Scientist: A tyrosine sits in a loop at this site, flanked by arginine-bearing helices. The target is a cytosolic protein from Hydrogenibacillus, or possibly one domain of it.

Its sequence is: MRRLETAADVRALLRRFGAIFYTGDPLGEIELMREELRELFQAGLIDRETLRAALEALRRREADLIADRDEER

The starting antibody Fv is: VH: QVQLQESGAELVRPGASVKLSCKASGYTITNNYVNWVKQRPGQGLEWIGNILSGDDDINYNQKFKDKATLTVDKSSNTAYIQLSSPTSEDSAVYYCTRDTTKTSYWGQGTTLTVSA VL: DIQLTQSPALMSASPGEKVTMTCSASSSVRVSYWYQQKPRSSPKPWIYLTSNLASGVPARFSGSGSGTSYSLTISSMEAEDAATYYCQQLHRYPSTFGGGTKLELK

The two are predicted to dock like this:
């Protein structure tokens, strides 16, 4: 992956290490993705720059999903 | 509130491609997975795949990879499943679903009959 | 693919009896949902995240399990509980359903 700009990029990265995540709710999926990323970093499989970029992409996507979820109510 | 309204029953000839629709209301379809599930008469449930179109994330059960194509039209808030080269084995009820952490919304199902 | 095996495939119970059915996975997985389905109706969410009752589900229902072994229990059978119950895992692709347990009123 050349750059981690979107949640889709992060999802692709995580799938290279095994696609283990909750599929029923994209917002809940983001929490699992953050957990996986931190585990990969602790294991030395991704570096700090990659972790930061991935978490930032997830943060932006999470904000969009939260805003959309609030409109349902 | 949240509803998934599927297209009406279809009767098609073998080989004639068919496209079934699932219109979402009460939420934005592009930010949620749409799952498709097949149920043959008197049989259990099979997951076909899902699509999260806002992330360009499409996942297929390998069994259906060459049979089904999942798409979403953002402007109409509608998901589609296209079935190529239907055979009698494709005769089933097709459901679209949206899952959350606390519930699962299901369309009413579309009955597809592939005539001999 | 993670195979979910539901047991028994068919069972019956009299009103007031305790009912327990199981969902066994071929490898460790989180069973995300149990569904109730009656004839000519779409499946309805019944239990989510192993043990939480979906909205409108009577308190006589409960769910439990972890790893490869999950169960749905009805503490006291009611006539309206006659239906087919399916478990589903959403933890690994492809998502899979169990084959179902048909529960009949005796």
């Amino acid at each position: 992956m050349r750059r981690l700009e979107t949640a889709a990029d992060v999802r692709a990265l995580l799938r290279r290490f095994g696609a283990i995540f909750y599929t029923g709710d994209p917002l809940g999926e983001i929490e699992l993705m953050r957990e996986e990323l931190r585990e990969l970093f602790q294991a030395g499989l991704i570096d700090r720059e990659t972790l930061r970029a991935a978490l930032e992409a997830l943060r932006r996507r999470e904000a969009d999903l939260i805003a959309d979820r609030d409109e349902e109510r | 509130q949240v509803q998934l309204q599927e297209s009406g029953a279809e009767l098609v000839r073998p080989g004639a491609s068919v496209k079934l629709s699932c219109k979402a209301s009460g939420y934005t379809i592009t930010n949620n997975y749409v799952n498709w599930v097949k149920q043959r008469p008197g049989q259990g449930l099979e997951w076909i795949g899902n699509i999260l179109s806002g992330d360009d994330d499409i996942n297929y059960n390998q069994k259906f990879k060459d049979k089904a194509t999942l798409t979403v039209d953002k402007s109409s808030n509608t998901a589609y499943i296209q079935l190529s080269s239907p055979t009698s084995e494709d005769s089933a009820v097709y459901y679209c679903t949206r899952d959350t952490t606390k519930t699962s919304y299901w369309g009413q199902g579309t009955t597809l009959t592939v005539s001999a | 693919d993670i195979q979910l095996t539901q047991s028994p495939a068919l069972m019956s119970a009299s009103p007031g009896e305790k009912v327990t059915m199981t969902c066994s996975a071929s490898s460790s997985v989180r069973v995300s949902y149990w569904y109730q389905q009656k004839p000519r109706s779409s499946p309805k969410p019944w239990i989510y995240l192993t043990s939480n009752l979906a909205s409108g589900v009577p308190a006589r229902f409960s769910g439990s399990g972890s790893g490869t072994s999950y169960s749905l229990t009805i503490s006291s059978m009611e006539a309206e509980d006659a239906a087919t119950y399916y478990c589903q895992q959403l933890h690994r692709y492809p998502s899979t359903f169990g084959g179902g347990t048909k529960l009949e009123l005796k």

How do they meet?

Colleague: Every structure and binding effect here is a computed prediction, not a measurement. H: and L: mark the heavy and light chains, target residues have no prefix, and numbering is sequential along each chain.

H:D55 forms salt bridges with R11 and R61, H:D57 with R11 and R15, and H:R98 with E72. H:Y33 and H:L52 rest against P26, while CDR-L3 covers I20 and F21.

Scientist: What does H:N50T/H:L52W do?

Colleague: It is predicted to bind much more weakly than the start, which remains our template. In CDR-H2, H:N50 has no stable contact and H:L52 leans on P26; the changed antibody has no reliable placement. Tryptophan may be too bulky there, but neither change is isolated.

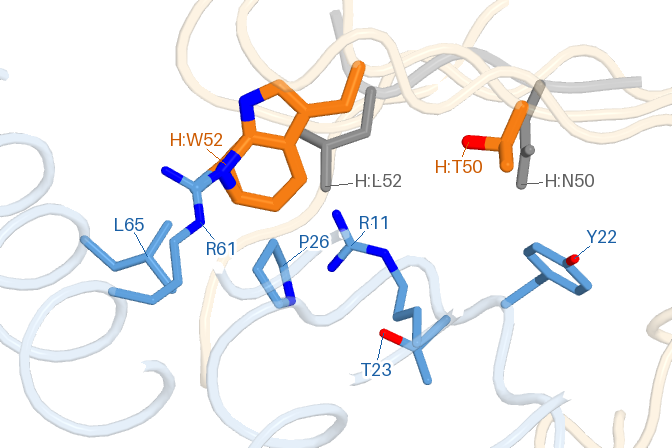
H:N50T/H:L52W near target Y22, P26 and R61, with old side chains gray, new ones orange and target residues blue. In every panel, a dashed line is a polar contact in that particular model; a bond that most other predictions lack is treated as absent in the text.

Scientist: And H:V34A/L:H91G?

Colleague: That comes out far ahead in the prediction and becomes the template. H:34 has no steady contact either way. L:H91 lies against I20, whereas glycine only grazes Y22. H:Y33 gains packing against Y22, H:D55 against R11, and H:N31 a hydrogen bond to D68, although L:Y93 leaves F21. Smaller side chains may let the loops settle closer, but the credit belongs to the pair.

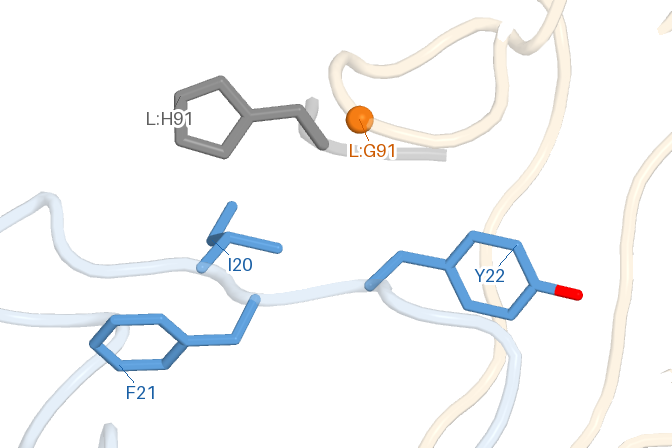
L:H91G beside target I20, F21 and Y22.

Scientist: How about H:N59H/L:Y93F?

Colleague: It is expected to hurt badly. H:N59 hydrogen-bonds to R15, and L:Y93 now nestles against I20 and Y22. The new design yields no trustworthy complex, so I cannot tell whether the larger histidine or the missing hydroxyl matters more.

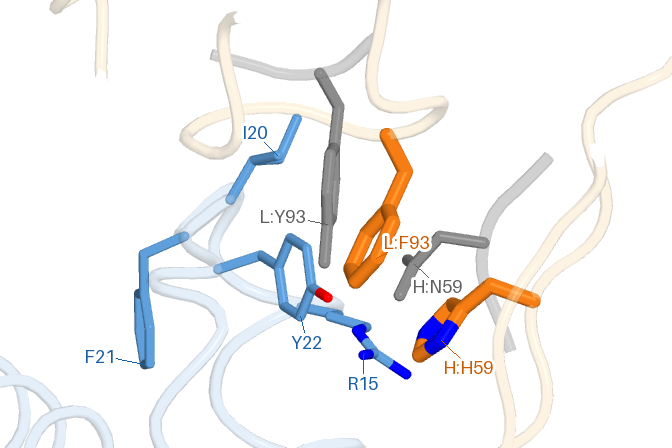
H:N59H/L:Y93F with target R15, I20, F21 and Y22.

Scientist: What happens with H:D57Q?

Colleague: It is predicted to bind more tightly, and the change joins the template. Glutamine gives up the salt bridges to R11 and R15, but still lies against R11 and hydrogen-bonds to R15. Its longer, neutral side chain may fit better while costing less to strip of water.

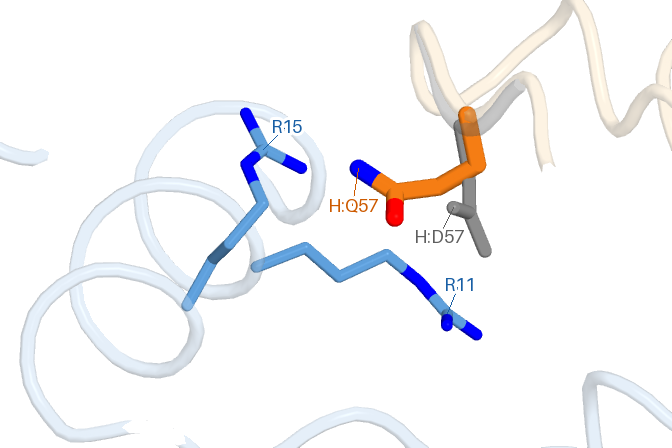
H:D57Q beside target R11 and R15.

Scientist: And H:T28V/H:N35T?

Colleague: A predicted loss. In CDR-H1, valine replaces the hydrogen bond from H:T28 to D68 with simple packing. H:N35 hydrogen-bonds to Y22, which threonine hardly reaches. Losing either polar contact could be responsible.

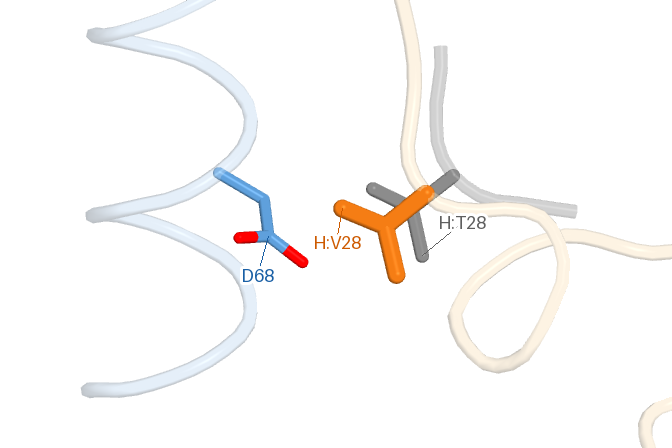
H:T28V beside target D68.

Scientist: What about H:T100P?

Colleague: It is predicted to boost binding greatly, and the template takes it on. Threonine skims G24, and proline only skims G24 and D25. The gains lie elsewhere: H:N50 hydrogen-bonds to Y22, H:D99 packs against that ring, and H:T101 meets R69. Proline restricts the backbone, so it probably holds CDR-H3 in a shape that suits its neighbors.

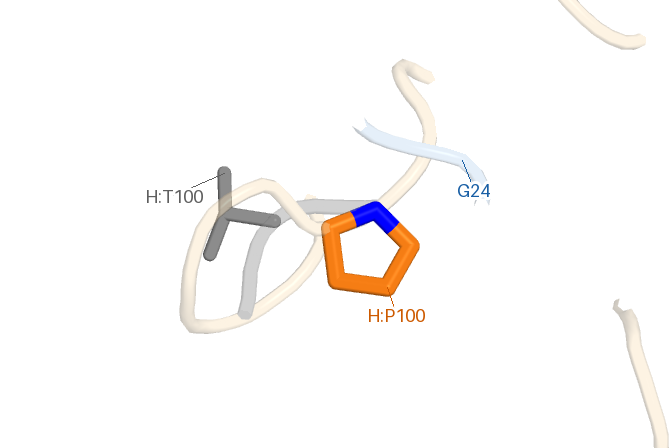
H:T100P near target G24.

Scientist: And H:P100D?

Colleague: That comes out behind in the prediction, so proline stays. Aspartate just brushes G24. H:D99 loses its hydrogen bond and packing with Y22, H:T101 leaves R69, and H:R98 sits near that like-charged arginine. This supports a shaping role for proline.

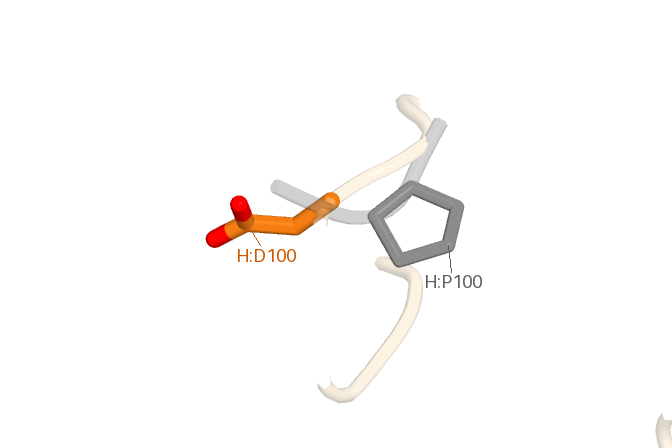
H:P100D, with no target residue close enough to draw.

Scientist: How does H:D55A/L:L90P fare?

Colleague: It is a large predicted loss, with no dependable bound arrangement. Alanine removes the charge that pairs with R11 and R61, and proline replaces a leucine resting on Y22 and T23. Lost salt bridges or a distorted CDR-L3 could each explain it.

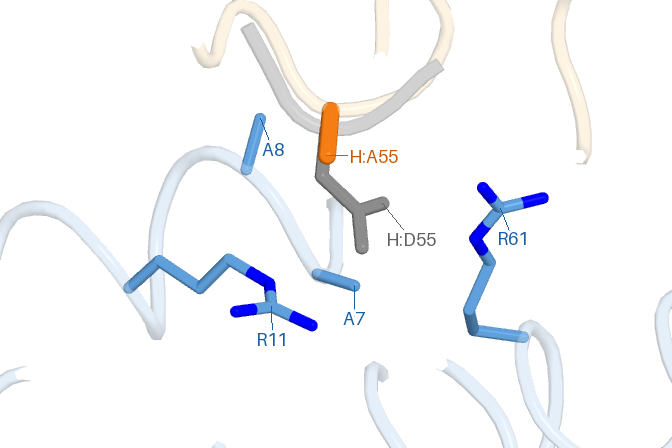
H:D55A laid onto the earlier pose, near target A7, A8, R11 and R61.

Scientist: What about L:L90E?

Colleague: It is expected to hurt. Glutamate keeps leucine's packing against Y22 but not T23. H:D99 also stops packing against Y22, and H:T101 against R69, though H:N31 gains packing with D68. A charge seems less suited than leucine to this spot beside the ring.

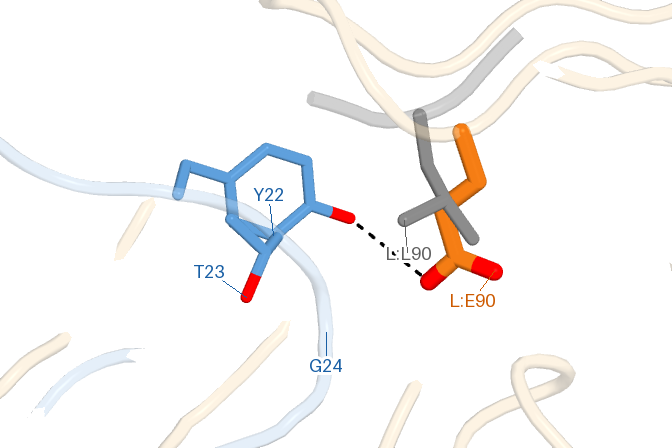
L:L90E beside target Y22, T23 and G24.

Scientist: And H:L52E?

Colleague: Predicted binding is much weaker, and no convincing complex emerges. Leucine offers a nonpolar surface to the ring of P26. Glutamate is probably a poor substitute, even with target arginines nearby.

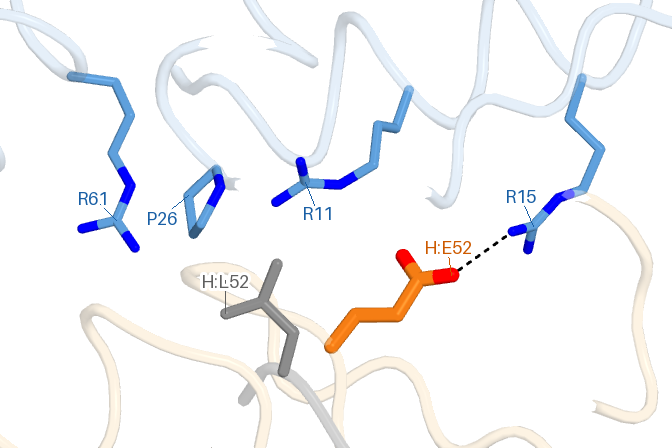
H:L52E with target R11, R15, P26 and R61.

Scientist: What does H:Y27H/H:Q57N do?

Colleague: It falls far behind in the prediction. H:Y27 lies against E72 and H:Q57 reaches R11 and R15, but neither replacement holds a contact, and the antibody shifts on the target. Both are shorter, so reach may matter at either position.

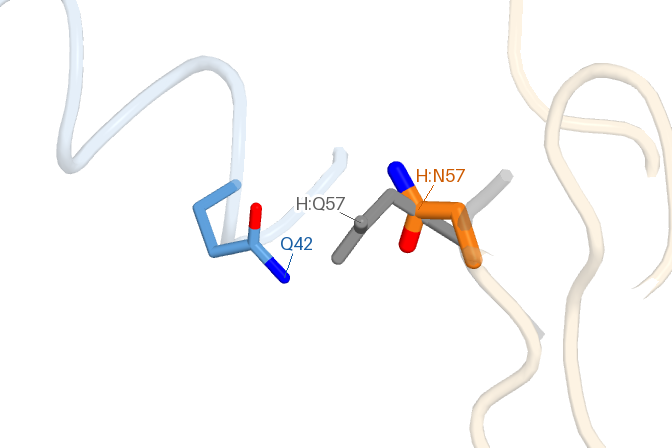
H:Q57N near target Q42, with the old binder laid onto the new pose.

Scientist: And H:Y33S/H:P100F?

Colleague: The pair is predicted to diminish binding sharply, leaving the placement uncertain. H:Y33 spans Y22, G24, P26 and E29 and hydrogen-bonds to E29, which serine is probably too small to match. Phenylalanine also removes proline's constraint near G24 and D25, so both changes may contribute.

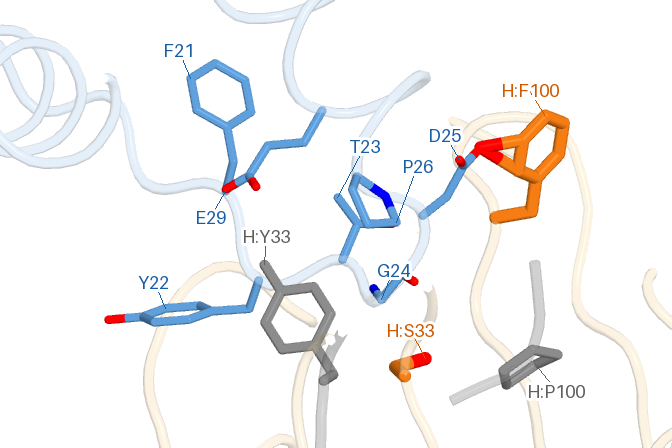
H:Y33S/H:P100F with target F21 through P26, and E29.

Scientist: How about H:D99I/L:L90N?

Colleague: That is predicted to bind far more weakly. H:D99 hydrogen-bonds to Y22 and fits against Y22 and G24, whereas isoleucine merely grazes G24. Asparagine at L:90 keeps the Y22 packing and adds a hydrogen bond there, but loses T23. H:T101 also leaves D25 and R69. The new bond apparently cannot offset a loosened CDR-H3.

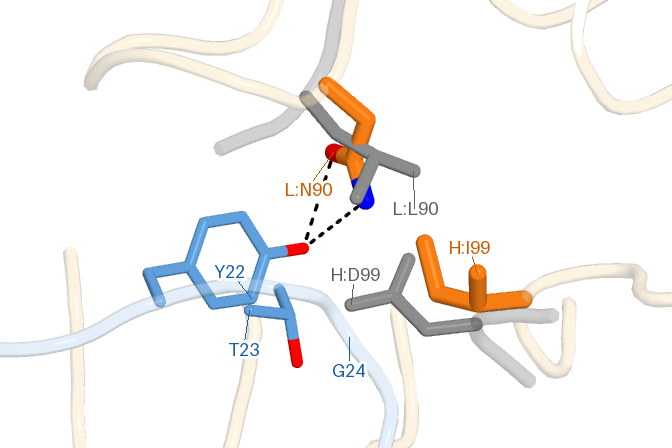
H:D99I/L:L90N around target Y22, T23 and G24.

Scientist: And H:G54E?

Colleague: A large predicted loss, without a credible docking. Glycine sits at the edge of contact with R61, so an acid might seem a natural partner. Perhaps there is no room for it, or this CDR-H2 turn needs glycine's backbone freedom; the contacts do not settle it.

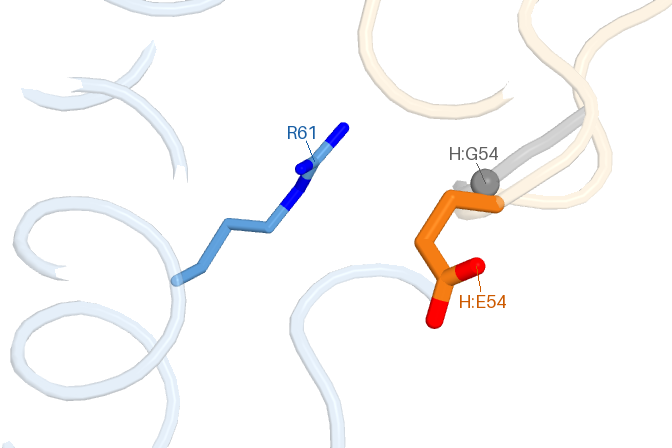
H:G54E beside target R61.

Scientist: What happens with H:T28L?

Colleague: Predicted binding is about level, and the template keeps threonine. Leucine lacks the hydroxyl, but hydrogen-bonds to D68 through the backbone and packs against it. H:T30 also gains a backbone hydrogen bond with R61. Keeping a bond to D68 may matter more than how it is made.

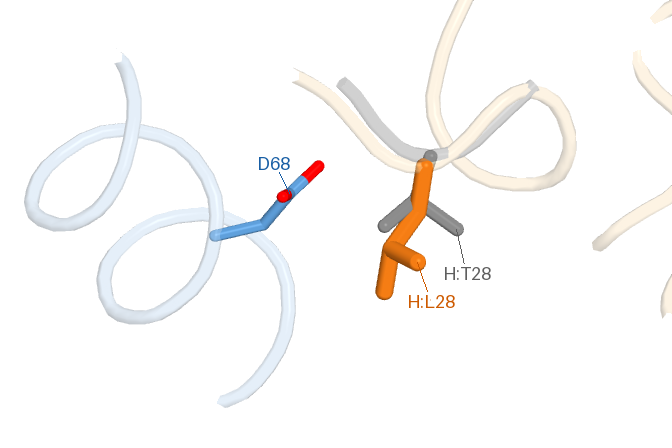
H:T28L beside target D68.

Scientist: And H:N32G?

Colleague: It is expected to hurt severely. Asparagine only brushes P26, D68 and R69, yet with glycine those touches vanish, the antibody moves and H:T101 loses R69. Such light contacts hardly explain the drop, so asparagine may be bracing CDR-H1.

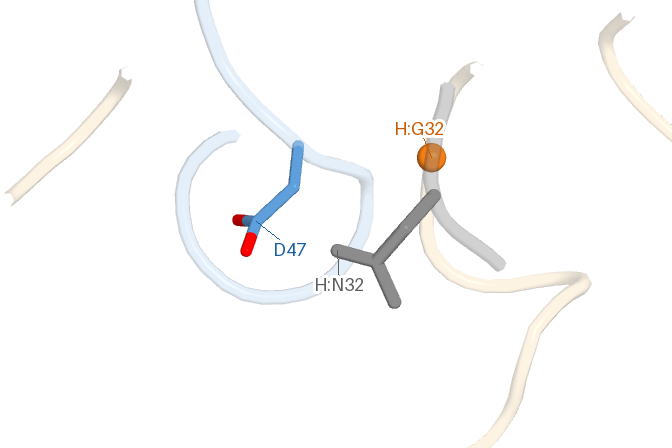
H:N32G near target D47, with the old binder laid onto the new pose.

Scientist: What about H:T28Y/H:D55L?

Colleague: It comes out far behind in the prediction, with no reliable bound structure. The changes replace the threonine bonded to D68 and the aspartate paired with R11 and R61. I suspect the lost charge, since both designs lacking it fare similarly, but neither isolates it.

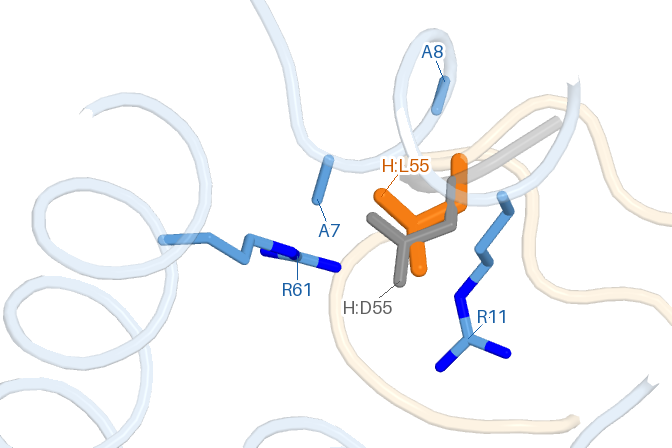
H:D55L laid onto the earlier pose, near target A7, A8, R11 and R61.

Scientist: Which design is best overall?

Colleague: The one carrying H:V34A/H:D57Q/H:T100P/L:H91G. It is predicted to bind much more tightly than the start, with a confidently modelled interface.

Its sequence is: VH: QVQLQESGAELVRPGASVKLSCKASGYTITNNYANWVKQRPGQGLEWIGNILSGDDQINYNQKFKDKATLTVDKSSNTAYIQLSSPTSEDSAVYYCTRDPTKTSYWGQGTTLTVSA VL: DIQLTQSPALMSASPGEKVTMTCSASSSVRVSYWYQQKPRSSPKPWIYLTSNLASGVPARFSGSGSGTSYSLTISSMEAEDAATYYCQQLGRYPSTFGGGTKLELK

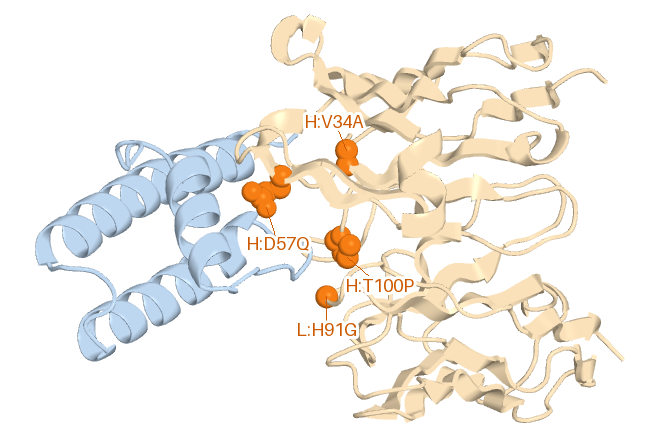
The final complex, with the target pale blue, the binder pale orange and side chains that differ from the start as orange spheres.

Scientist: So what does this target want from a binder?

Colleague: The predictions favor surrounding Y22, with packing from H:Y33, L:L90 and L:Y93, hydrogen bonds from H:N50 and H:D99, and proline at H:100, probably to shape the loop. They favor leucine at H:52 against P26, and small residues at H:34 and L:91 taken together. Facing the arginines, the preferred combination is aspartate at H:55 and neutral glutamine at H:57. Further along, H:T28 and H:N31 hydrogen-bond to D68, while H:Y27 and H:R98 meet E72.

The predictions argue against acids at H:52, H:54, H:100 and L:90, and against glycine at H:32. Despite the site's many arginines, close fit and loop shape appear to count for more than added negative charge.